Side-chain swaps in a minibinder for a Halopiger DUF7344 protein

The target is a DUF7344 domain-containing protein from Halopiger.

Target sequence: MTSERMQPAMVDRVYDLLSDRRRRHLLYLLLDADRLPVDEIALRLAAWEGETPMTAVDDDRRRQIATALRHNHLPRLADHNVIEYDPDRETVAPGPDFDTVESFVRRTSTIEIDTKPADGASSTWSNGLSD

Starting minibinder: HNEEEEKEEEKEEAKEQLEYLRKMIKHIEKKIKKLEEILEELEEEEEENEEASEEFKENKKDIKEFIAFLKAFLEFIKEMIEELEQ

Backbone model:
Amino acid sequence: MTSERMQPAMVDRVYDLLSDRRRRHLLYLLLDADRLPVDEIALRLAAWEGETPMTAVDDDRRRQIATALRHNHLPRLADHNVIEYDPDRETVAPGPDFDTVESFVRRTSTIEIDTKPADGASSTWSNGLSD
Amino acid sequence: HNEEEEKEEEKEEAKEQLEYLRKMIKHIEKKIKKLEEILEELEEEEEENEEASEEFKENKKDIKEFIAFLKAFLEFIKEMIEELEQ
């Protein structure tokens, strides 16, 4: 199967889906993995946000992120076929339409990961921009 | 249908896509400008108030990351326009 490029009609959807930093970084993790458990995604996001090794991640923070993934981010990404979310196995994989955004996601990953900002968590700016 | 009518329809579809993408660029450029102004104000407040909260620092970082994302998105859209114009 040839991969599809992002079509002009998808631009608004991609803008809305990728307005949240946790959704962006979830997709970055899927660039190099075929399937990840939700708890591992939450652990990696917590480590990234806290600028800590995964072994030093606070368990309450990891659980809060996992809850946000299950109730908000994973359903939203799955509804647009960007990911496959299996709630019974609690795993996430690239969805049928992942390849349409993959090249763009790779481009932004080099910007956000290589420039490693200071700590971050969900913020009012992300909520206010995603309307 | 003849080929001349189909060619004209394809040209109009491309023009509509180009207009849409250019409007998106302008919308995103305005958003970036507003976010950069907010970031500048936050940096000035941080310099005047040496004790910034963790929430304040996290909000500033989120804005910086979103601006970087939006700039990358603009470049991607400009490439789409170049492909449509070829």
């Amino acid at each position: 199967m040839t991969s599809e490029r992002m079509q002009p009609a998808m631009v608004d959807r991609v803008y809305d889906l990728l307005s949240d930093r946790r959704r962006r970084h979830l997709l970055y993790l899927l660039l190099d993995a075929d399937r990840l458990p939700v708890d591992e995604i939450a652990l990696r996001l917590a480590a990234w946000e806290g600028e800590t090794p995964m072994t030093a991640v606070d368990d309450d923070r990891r659980r809060q992120i996992a809850t946000a993934l299950r109730h908000n981010h994973l359903p939203r990404l799955a509804d647009h076929n960007v990911i496959e979310y299996d709630p019974d196995r609690e795993t996430v994989a690239p969805g049928p339409d992942f390849d349409t955004v993959e090249s763009f996601v790779r481009r932004t990953s080099t910007i956000e990961i290589d420039t490693k900002p200071a700590d971050g968590a969900s913020s009012t700016w992300s909520n206010g921009l995603s309307d | 249908h003849n080929e001349e009518e189909e060619k004209e329809e394809e040209k109009e579809e491309a023009k509509e896509q180009l207009e849409y993408l250019r409007k998106m660029i302008k919308h995103i450029e305005k958003k970036i400008k507003k976010l950069e102004e907010i970031l500048e104000e936050l940096e000035e407040e941080e310099e005047e108030n040496e004790e910034a909260s963790e929430e304040f620092k996290e909000n500033k970082k989120d804005i910086k990351e979103f601006i970087a994302f939006l700039k990358a998105f603009l470049e991607f859209i400009k490439e789409m326009i170049e492909e449509l114009e070829q």

Every structure and binding outcome described here is a computer prediction, not a measurement.

The first mutant put histidine in place of the binder's Glu65 and aspartate in place of Phe69. Glu65 had formed a salt bridge with the target's Arg21 while lying near its Glu112, and Phe69 had rested against the target's Leu18, Arg24, Phe104 and Thr108. The mutant ranked far lower than the starting design, with no reliable placement on the target. Putting a small, charged side chain into a partly oily site was probably costly, though the histidine may have contributed.

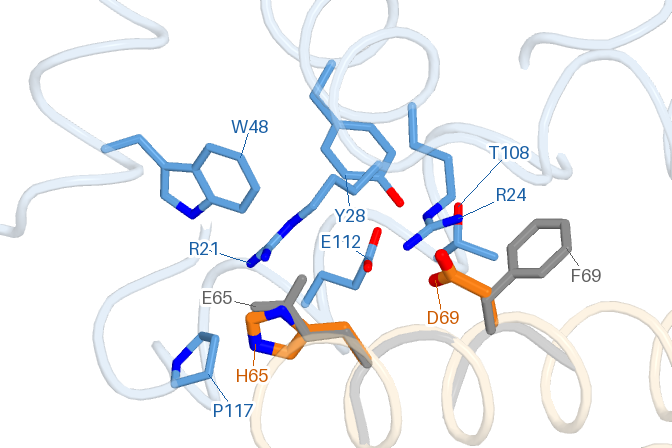
Aspartate at 69 and histidine at 65, overlaid on the earlier pose near the target's Arg21, Arg24 and Thr108, with old side chains gray, new ones orange and target residues blue. These views use one predicted model apiece and draw its polar contacts as dashes; the text counts only contacts that most of the models share.

Next came methionine in place of Leu21, which lay against the target's Pro8, and glutamine in place of Phe66, which lay against its Ser19. This pair ranked lower, and its pose was uncertain. A more flexible chain at one site or a lost ring at the other could have loosened the fit.

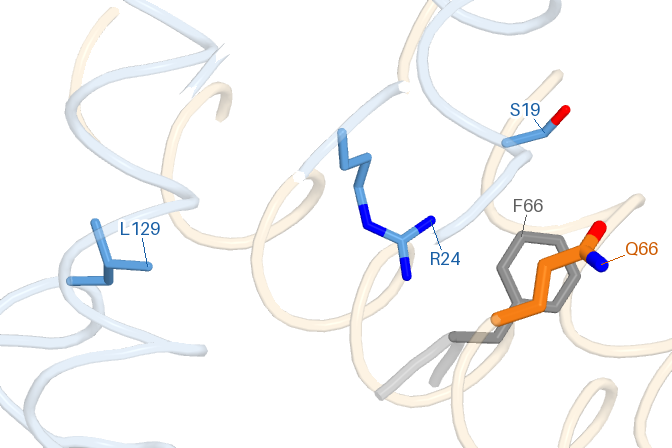
Glutamine in place of Phe66, with the target's Ser19 and Arg24.

Glycine in place of Phe66 was then combined with leucine in place of Phe69, changing the rings that met the target's Ser19 and its Leu18 and Phe104 patch. The result ranked lower and could not be docked with confidence. Leucine kept position 69 hydrophobic, but the swaps together removed much bulk, and glycine may also have weakened the helix.

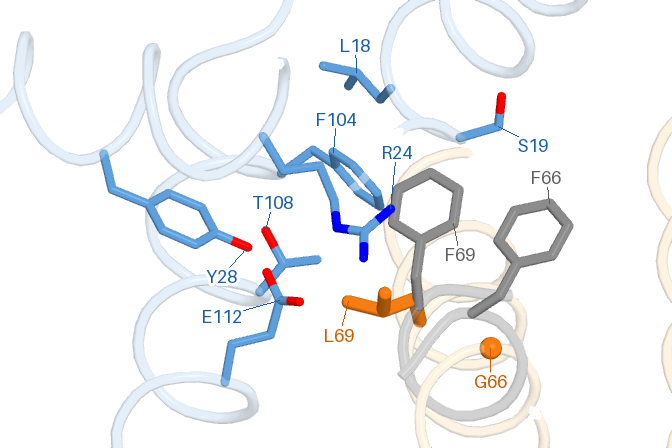
Leucine at 69 and glycine at 66, with the target's Leu18, Ser19, Arg24 and Phe104.

Another mutant had alanine in place of Leu21, the partner of the target's Pro8, and arginine in place of Lys61, which only grazed the target's Arg21 and Glu49. It ranked lower, without a dependable pose. Since arginine preserved the charge, the shortened side chain at 21 seemed the likelier cause.

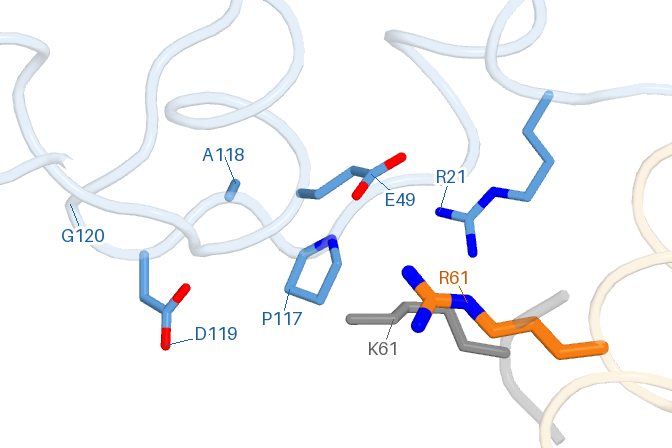
Arginine in place of Lys61, with the target's Arg21 and Glu49.

Valine in place of Met24 came with leucine in place of Glu83. Met24 had pressed on the target's Val11, while Glu83 just brushed its Arg5. The design ranked lower. Valine hardly reached Val11, leucine only skimmed the target's Met1, and the binder shifted, taking its Leu21 and Met80 off the target's Pro8. Valine may have been too short to support that end of the interface.

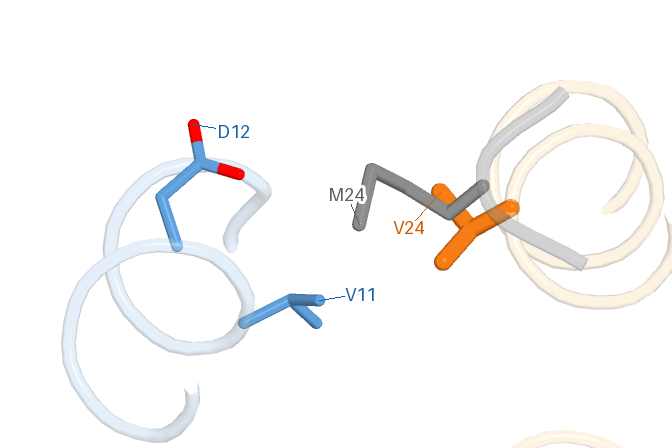
Valine in place of Met24, with the target's Val11 and Asp12.

Glutamate in place of Lys61 and serine in place of Leu84 altered two marginal contacts, the first with the target's Arg21 and Glu49, the second with its Pro8. This mutant ranked far lower, and no trustworthy pose emerged. Such light contacts hardly explain the drop, although a new negative charge near the target's Glu49 could have been repelled.

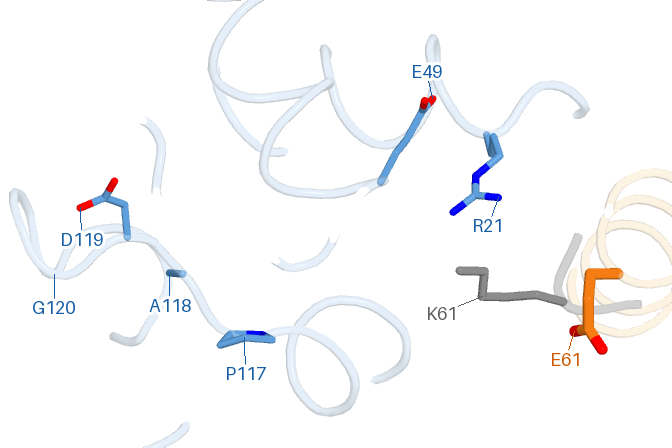
Glutamate in place of Lys61, with the target's Arg21 and Glu49.

Arginine in place of Lys61 was next paired with glycine in place of Glu65. The lysine had been at the fringe of the target's Arg21 and Glu49, and the glutamate had bridged to Arg21 while sitting close to the target's Glu112. The pair ranked higher and became the incumbent, the design on which further swaps were made. The new arginine hydrogen-bonded to the backbone of the target's Glu49 and formed a salt bridge with its Glu51. Glycine gave up the Arg21 bridge but removed a like-charge pairing with Glu112. Either change could have helped on this acidic stretch.

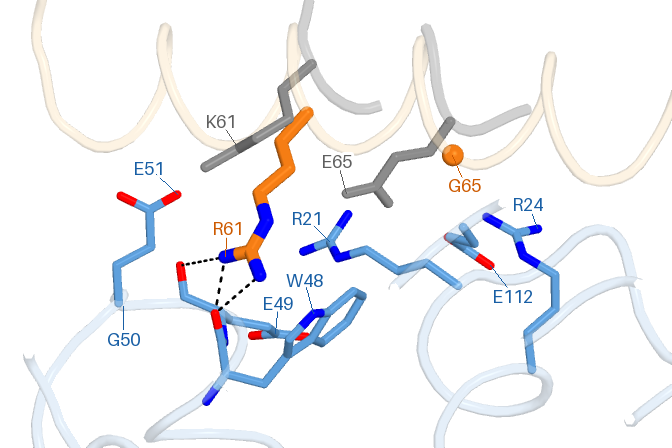
Arginine at 61 and glycine at 65, with the target's Arg21, Glu49, Glu51 and Glu112.

On that background, methionine went in place of Lys31, which lightly touched the target's Tyr15, and tyrosine in place of Ala72, which sat against its Thr108. The mutant ranked far lower and had no credible pose. A site snug enough for alanine to reach the target may have had no room for a ring, though tyrosine was not tested alone.

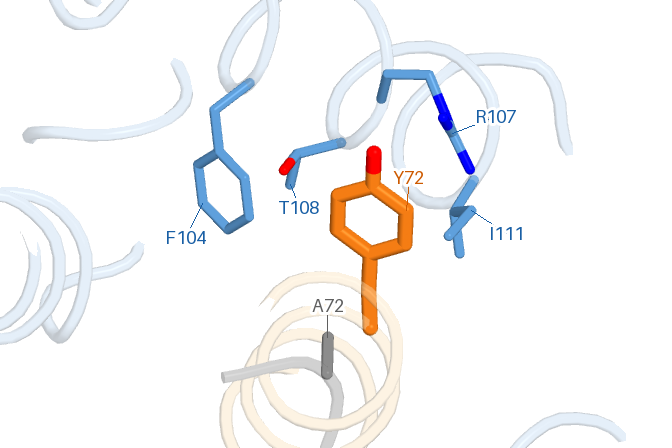
Tyrosine in place of Ala72, with the target's Phe104, Arg107, Thr108 and Ile111.

A single swap followed, tryptophan in place of Phe76, whose ring met the target's Met6, Phe104 and Arg107. It ranked lower than the incumbent. Tryptophan kept Phe104 and reached the target's Val14, but left Met6 and Arg107. The binder's Phe73 also lost Met6, and its Glu83 lost a salt bridge to the target's Arg5. The larger ring apparently disturbed its neighbours.

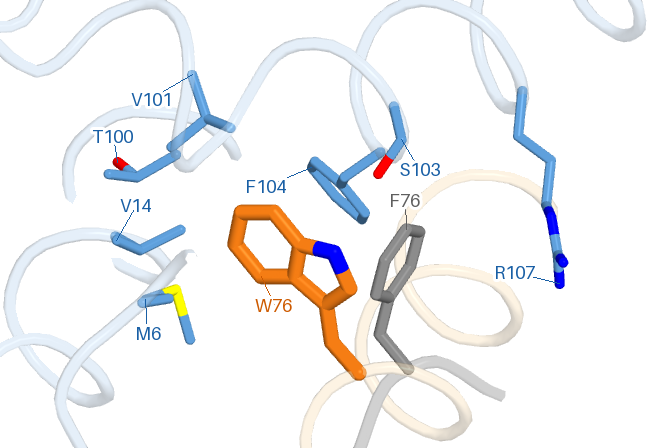
Tryptophan in place of Phe76, with the target's Met6, Val14, Phe104 and Arg107.

The same tryptophan in place of Phe76 was tried with leucine in place of Glu83, the residue bridging to the target's Arg5. This too ranked lower. Tryptophan lay against the target's Met6, Met10, Val14 and Phe104, but leucine found no lasting partner, and a shift in pose drew the binder's Leu21 and Met80 off the target's Pro8. Extra packing around the ring seemingly did not repay the losses elsewhere.

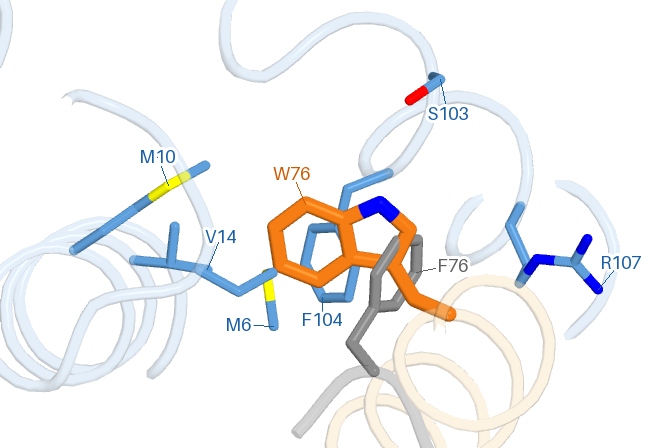
Tryptophan at 76, with the target's Met6, Met10, Val14 and Phe104.

Then came isoleucine in place of Glu58 and methionine in place of Ala68. Glu58 had formed a salt bridge with the target's own Arg61 but sat close to its Glu49, and Ala68 had touched the target's Ile111 and Glu112. Ranking higher, this mutant took over as the incumbent. Isoleucine packed against Glu49, and methionine against Ile111. Relief of charge repulsion and a longer oily chain beside Ile111 are both plausible reasons, and the pairing cannot separate them.

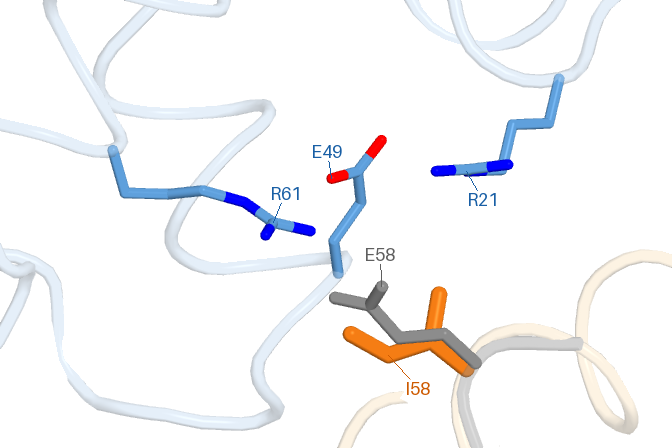
Isoleucine in place of Glu58, with the target's Arg21, Glu49 and Arg61.

Isoleucine in place of Lys31, at the edge of the target's Tyr15, was combined with glutamine in place of Phe66, which covered its Ser19. The combination ranked lower. Isoleucine made no consistent contact and glutamine scarcely met Ser19, while the binder's Tyr20 lost its hydrogen bond to the backbone of the target's Asp12. The ring at 66 may have helped hold both binder helices in position.

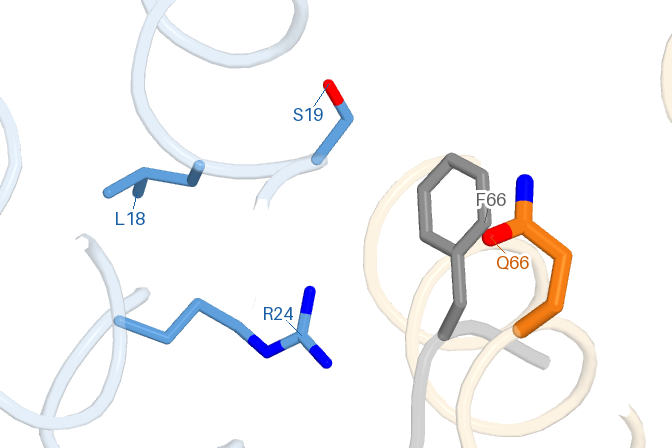
Glutamine in place of Phe66, with the target's Leu18, Ser19 and Arg24.

The next mutant had serine in place of the binder's Arg61, which engaged the target's Glu49 and Glu51, and methionine in place of Phe66, the contact for its Ser19. It ranked lower. Serine only brushed the target's Arg21, and methionine made little contact with Ser19. Serine was presumably too short to reach the acidic residues, and a flexible chain may have been a poor substitute for the ring.

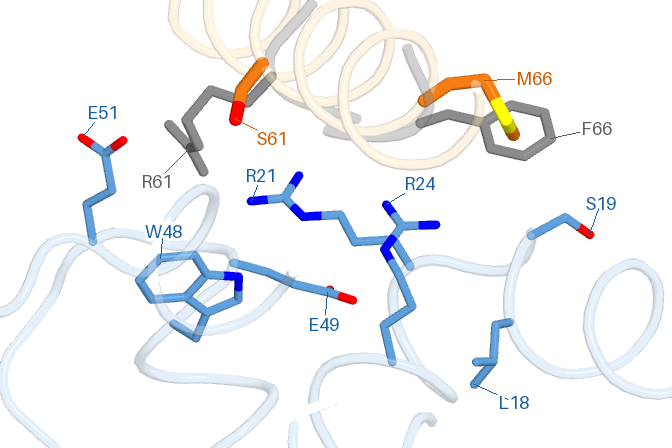
Serine at 61 and methionine at 66, with the target's Ser19, Arg21, Glu49 and Glu51.

Histidine in place of Asp62 changed a residue that packed against the target's Arg21 and formed a salt bridge with it. This lone swap ranked higher and was carried forward. Histidine lay against the target's Arg21, Trp48 and Glu49, and hydrogen-bonded to the Glu49 backbone and to the target's Lys116. The pose shifted: the binder's Arg61 gave up its own bond to that backbone, while Phe66 reached the target's Arg24. A ring able to both pack and hydrogen-bond appeared to suit this mixed site better than a negative charge did.

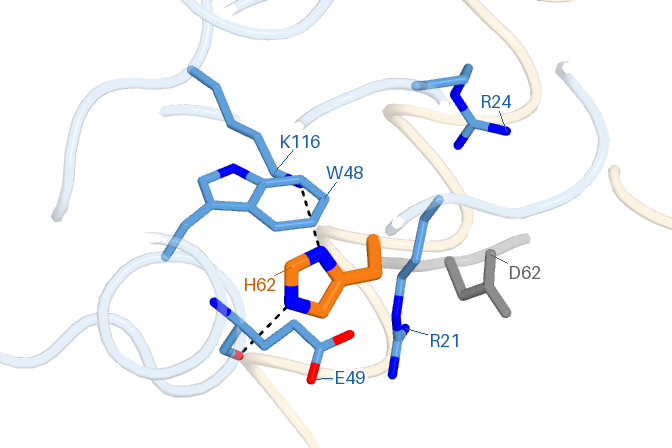
Histidine in place of Asp62, with the target's Arg21, Trp48, Glu49 and Lys116.

Phenylalanine was then put in place of Leu21, which now rested on the target's Pro8 and Val11. The mutant ranked far lower. The ring kept both partners, but the binder moved, its Met24 and His27 left the target's Tyr15, and its Tyr20 lost the bond to the target's Asp12 backbone. The bulkier group probably levered the first helix out of position.

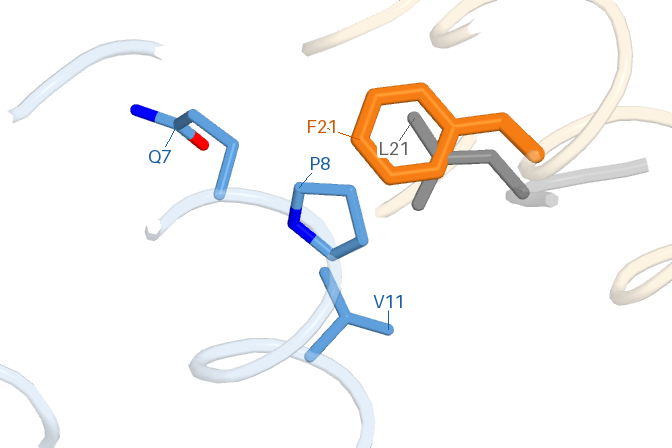
Phenylalanine in place of Leu21, with the target's Gln7, Pro8 and Val11.

Isoleucine in place of Met80 altered a side chain spanning the target's Met6, Gln7, Pro8 and Val11. It ranked lower. Isoleucine retained only Pro8, and the binder's Tyr20, Leu21 and Met24 each lost a contact. Methionine's long, unbranched chain likely followed this surface in a way that a shorter, branched one could not.

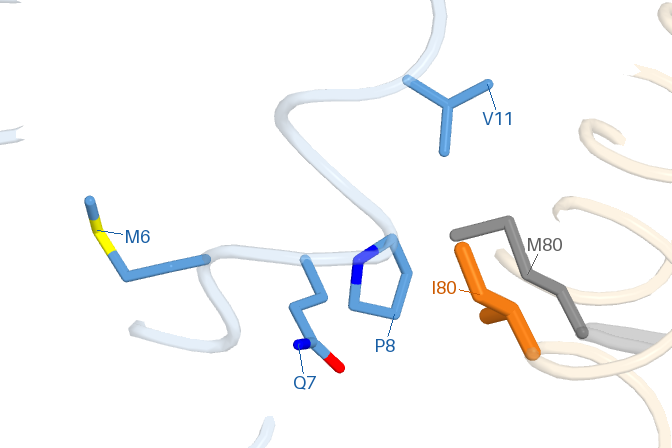
Isoleucine in place of Met80, with the target's Met6, Gln7, Pro8 and Val11.

Lysine in place of Glu19 reversed a charge that had no stable contact with the target. The ranking was essentially unchanged, and the incumbent stayed. Lysine found no partner either, as would be expected of a position outside the interface.

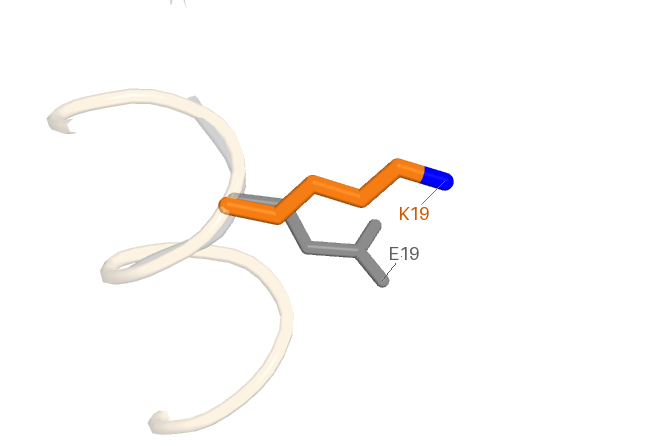
Lysine in place of Glu19, with no target residue near enough to be drawn.

Phenylalanine in place of Leu21, the contact for the target's Pro8 and Val11, returned alongside lysine in place of Ser53, a loop residue with no regular target partner. The pair ranked far lower. Lysine stayed clear of the target, the ring held only Val11, and the pose shifted so that the binder's Tyr20 and Met24 stopped packing against the target's Asp12. Given its effect alone, phenylalanine was the probable cause.

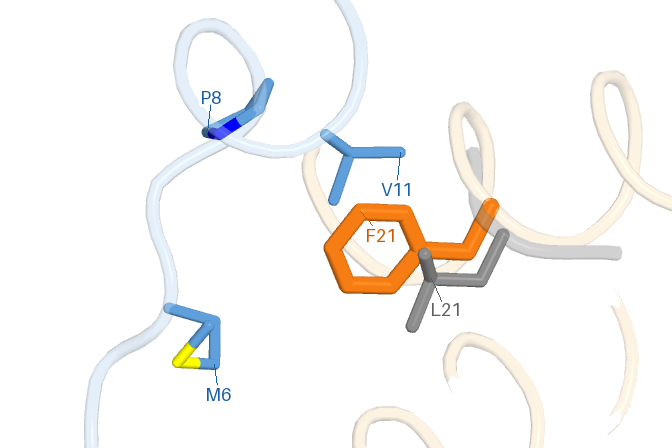
Phenylalanine at 21, with the target's Met6, Pro8 and Val11.

Histidine in place of Phe66 was paired with glutamine in place of Ile77. Phe66 had leaned on the target's Ser19 and Arg24, and Ile77 on its Val11. This mutant ranked far lower. The new residues made only glancing contact with Ser19 and Val11, respectively, and the binder slid, breaking contacts along its first helix. Both swaps put polar groups where nonpolar ones had packed, so either could be responsible.

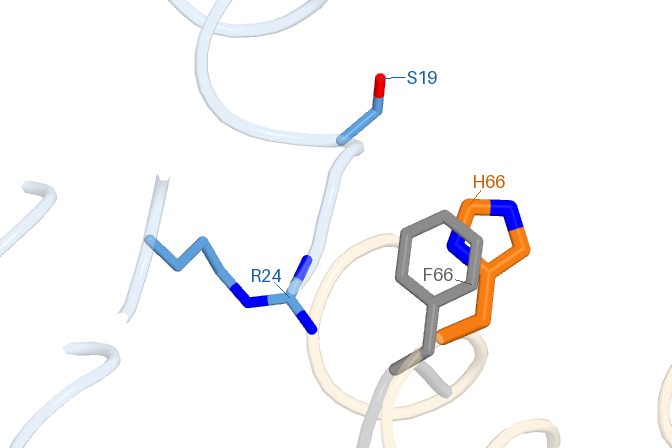
Histidine in place of Phe66, with the target's Ser19 and Arg24.

The best design was therefore the incumbent carrying Ile58, Arg61, His62, Gly65 and Met68. It ranked far higher than the starting design, and its interface was predicted with confidence.

Final sequence: HNEEEEKEEEKEEAKEQLEYLRKMIKHIEKKIKKLEEILEELEEEEEENEEASEEFKINKRHIKGFIMFLKAFLEFIKEMIEELEQ

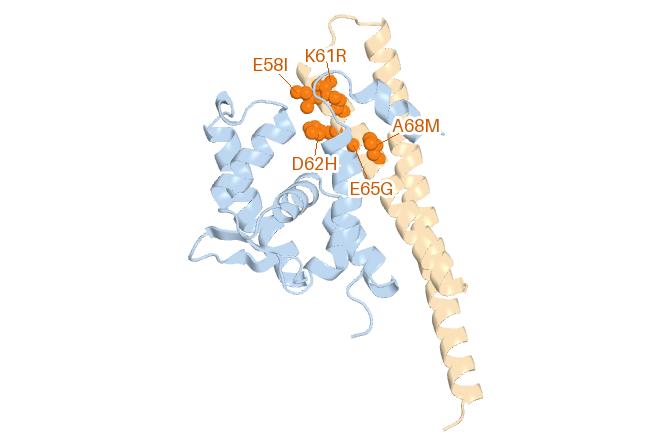
The whole final complex, with the target pale blue, the binder pale orange and side chains that differ from the start shown as orange spheres.

For this target, the predictions favor a closely fitted hydrophobic core. The binder's Leu21, Met24, Ile77 and Met80 gathered around the target's Pro8 and Val11, while Phe69, Phe73 and Phe76 shared its Phe104. The binder's Tyr20 added hydrogen bonds to the target's Asp12, and its Glu79 and Glu83 paired with the target's Arg107 and Arg5. Shape mattered as well as oiliness: single swaps favored leucine over phenylalanine at 21, phenylalanine over tryptophan at 76 and methionine over isoleucine at 80. Every mutant that replaced Phe66 or Phe69 ranked lower, though each carried a second swap.

The predicted gains lay along the binder's second helix, near the target's Glu49, Glu51, Ile111 and Glu112. Histidine at 62 has the clearest support, having been tested alone. Arginine at 61 with glycine at 65, and isoleucine at 58 with methionine at 68, were favored as pairs. The predictions argue against acidic side chains facing those glutamates, against polar or shortened residues in the core, and against larger rings where the fit is already close.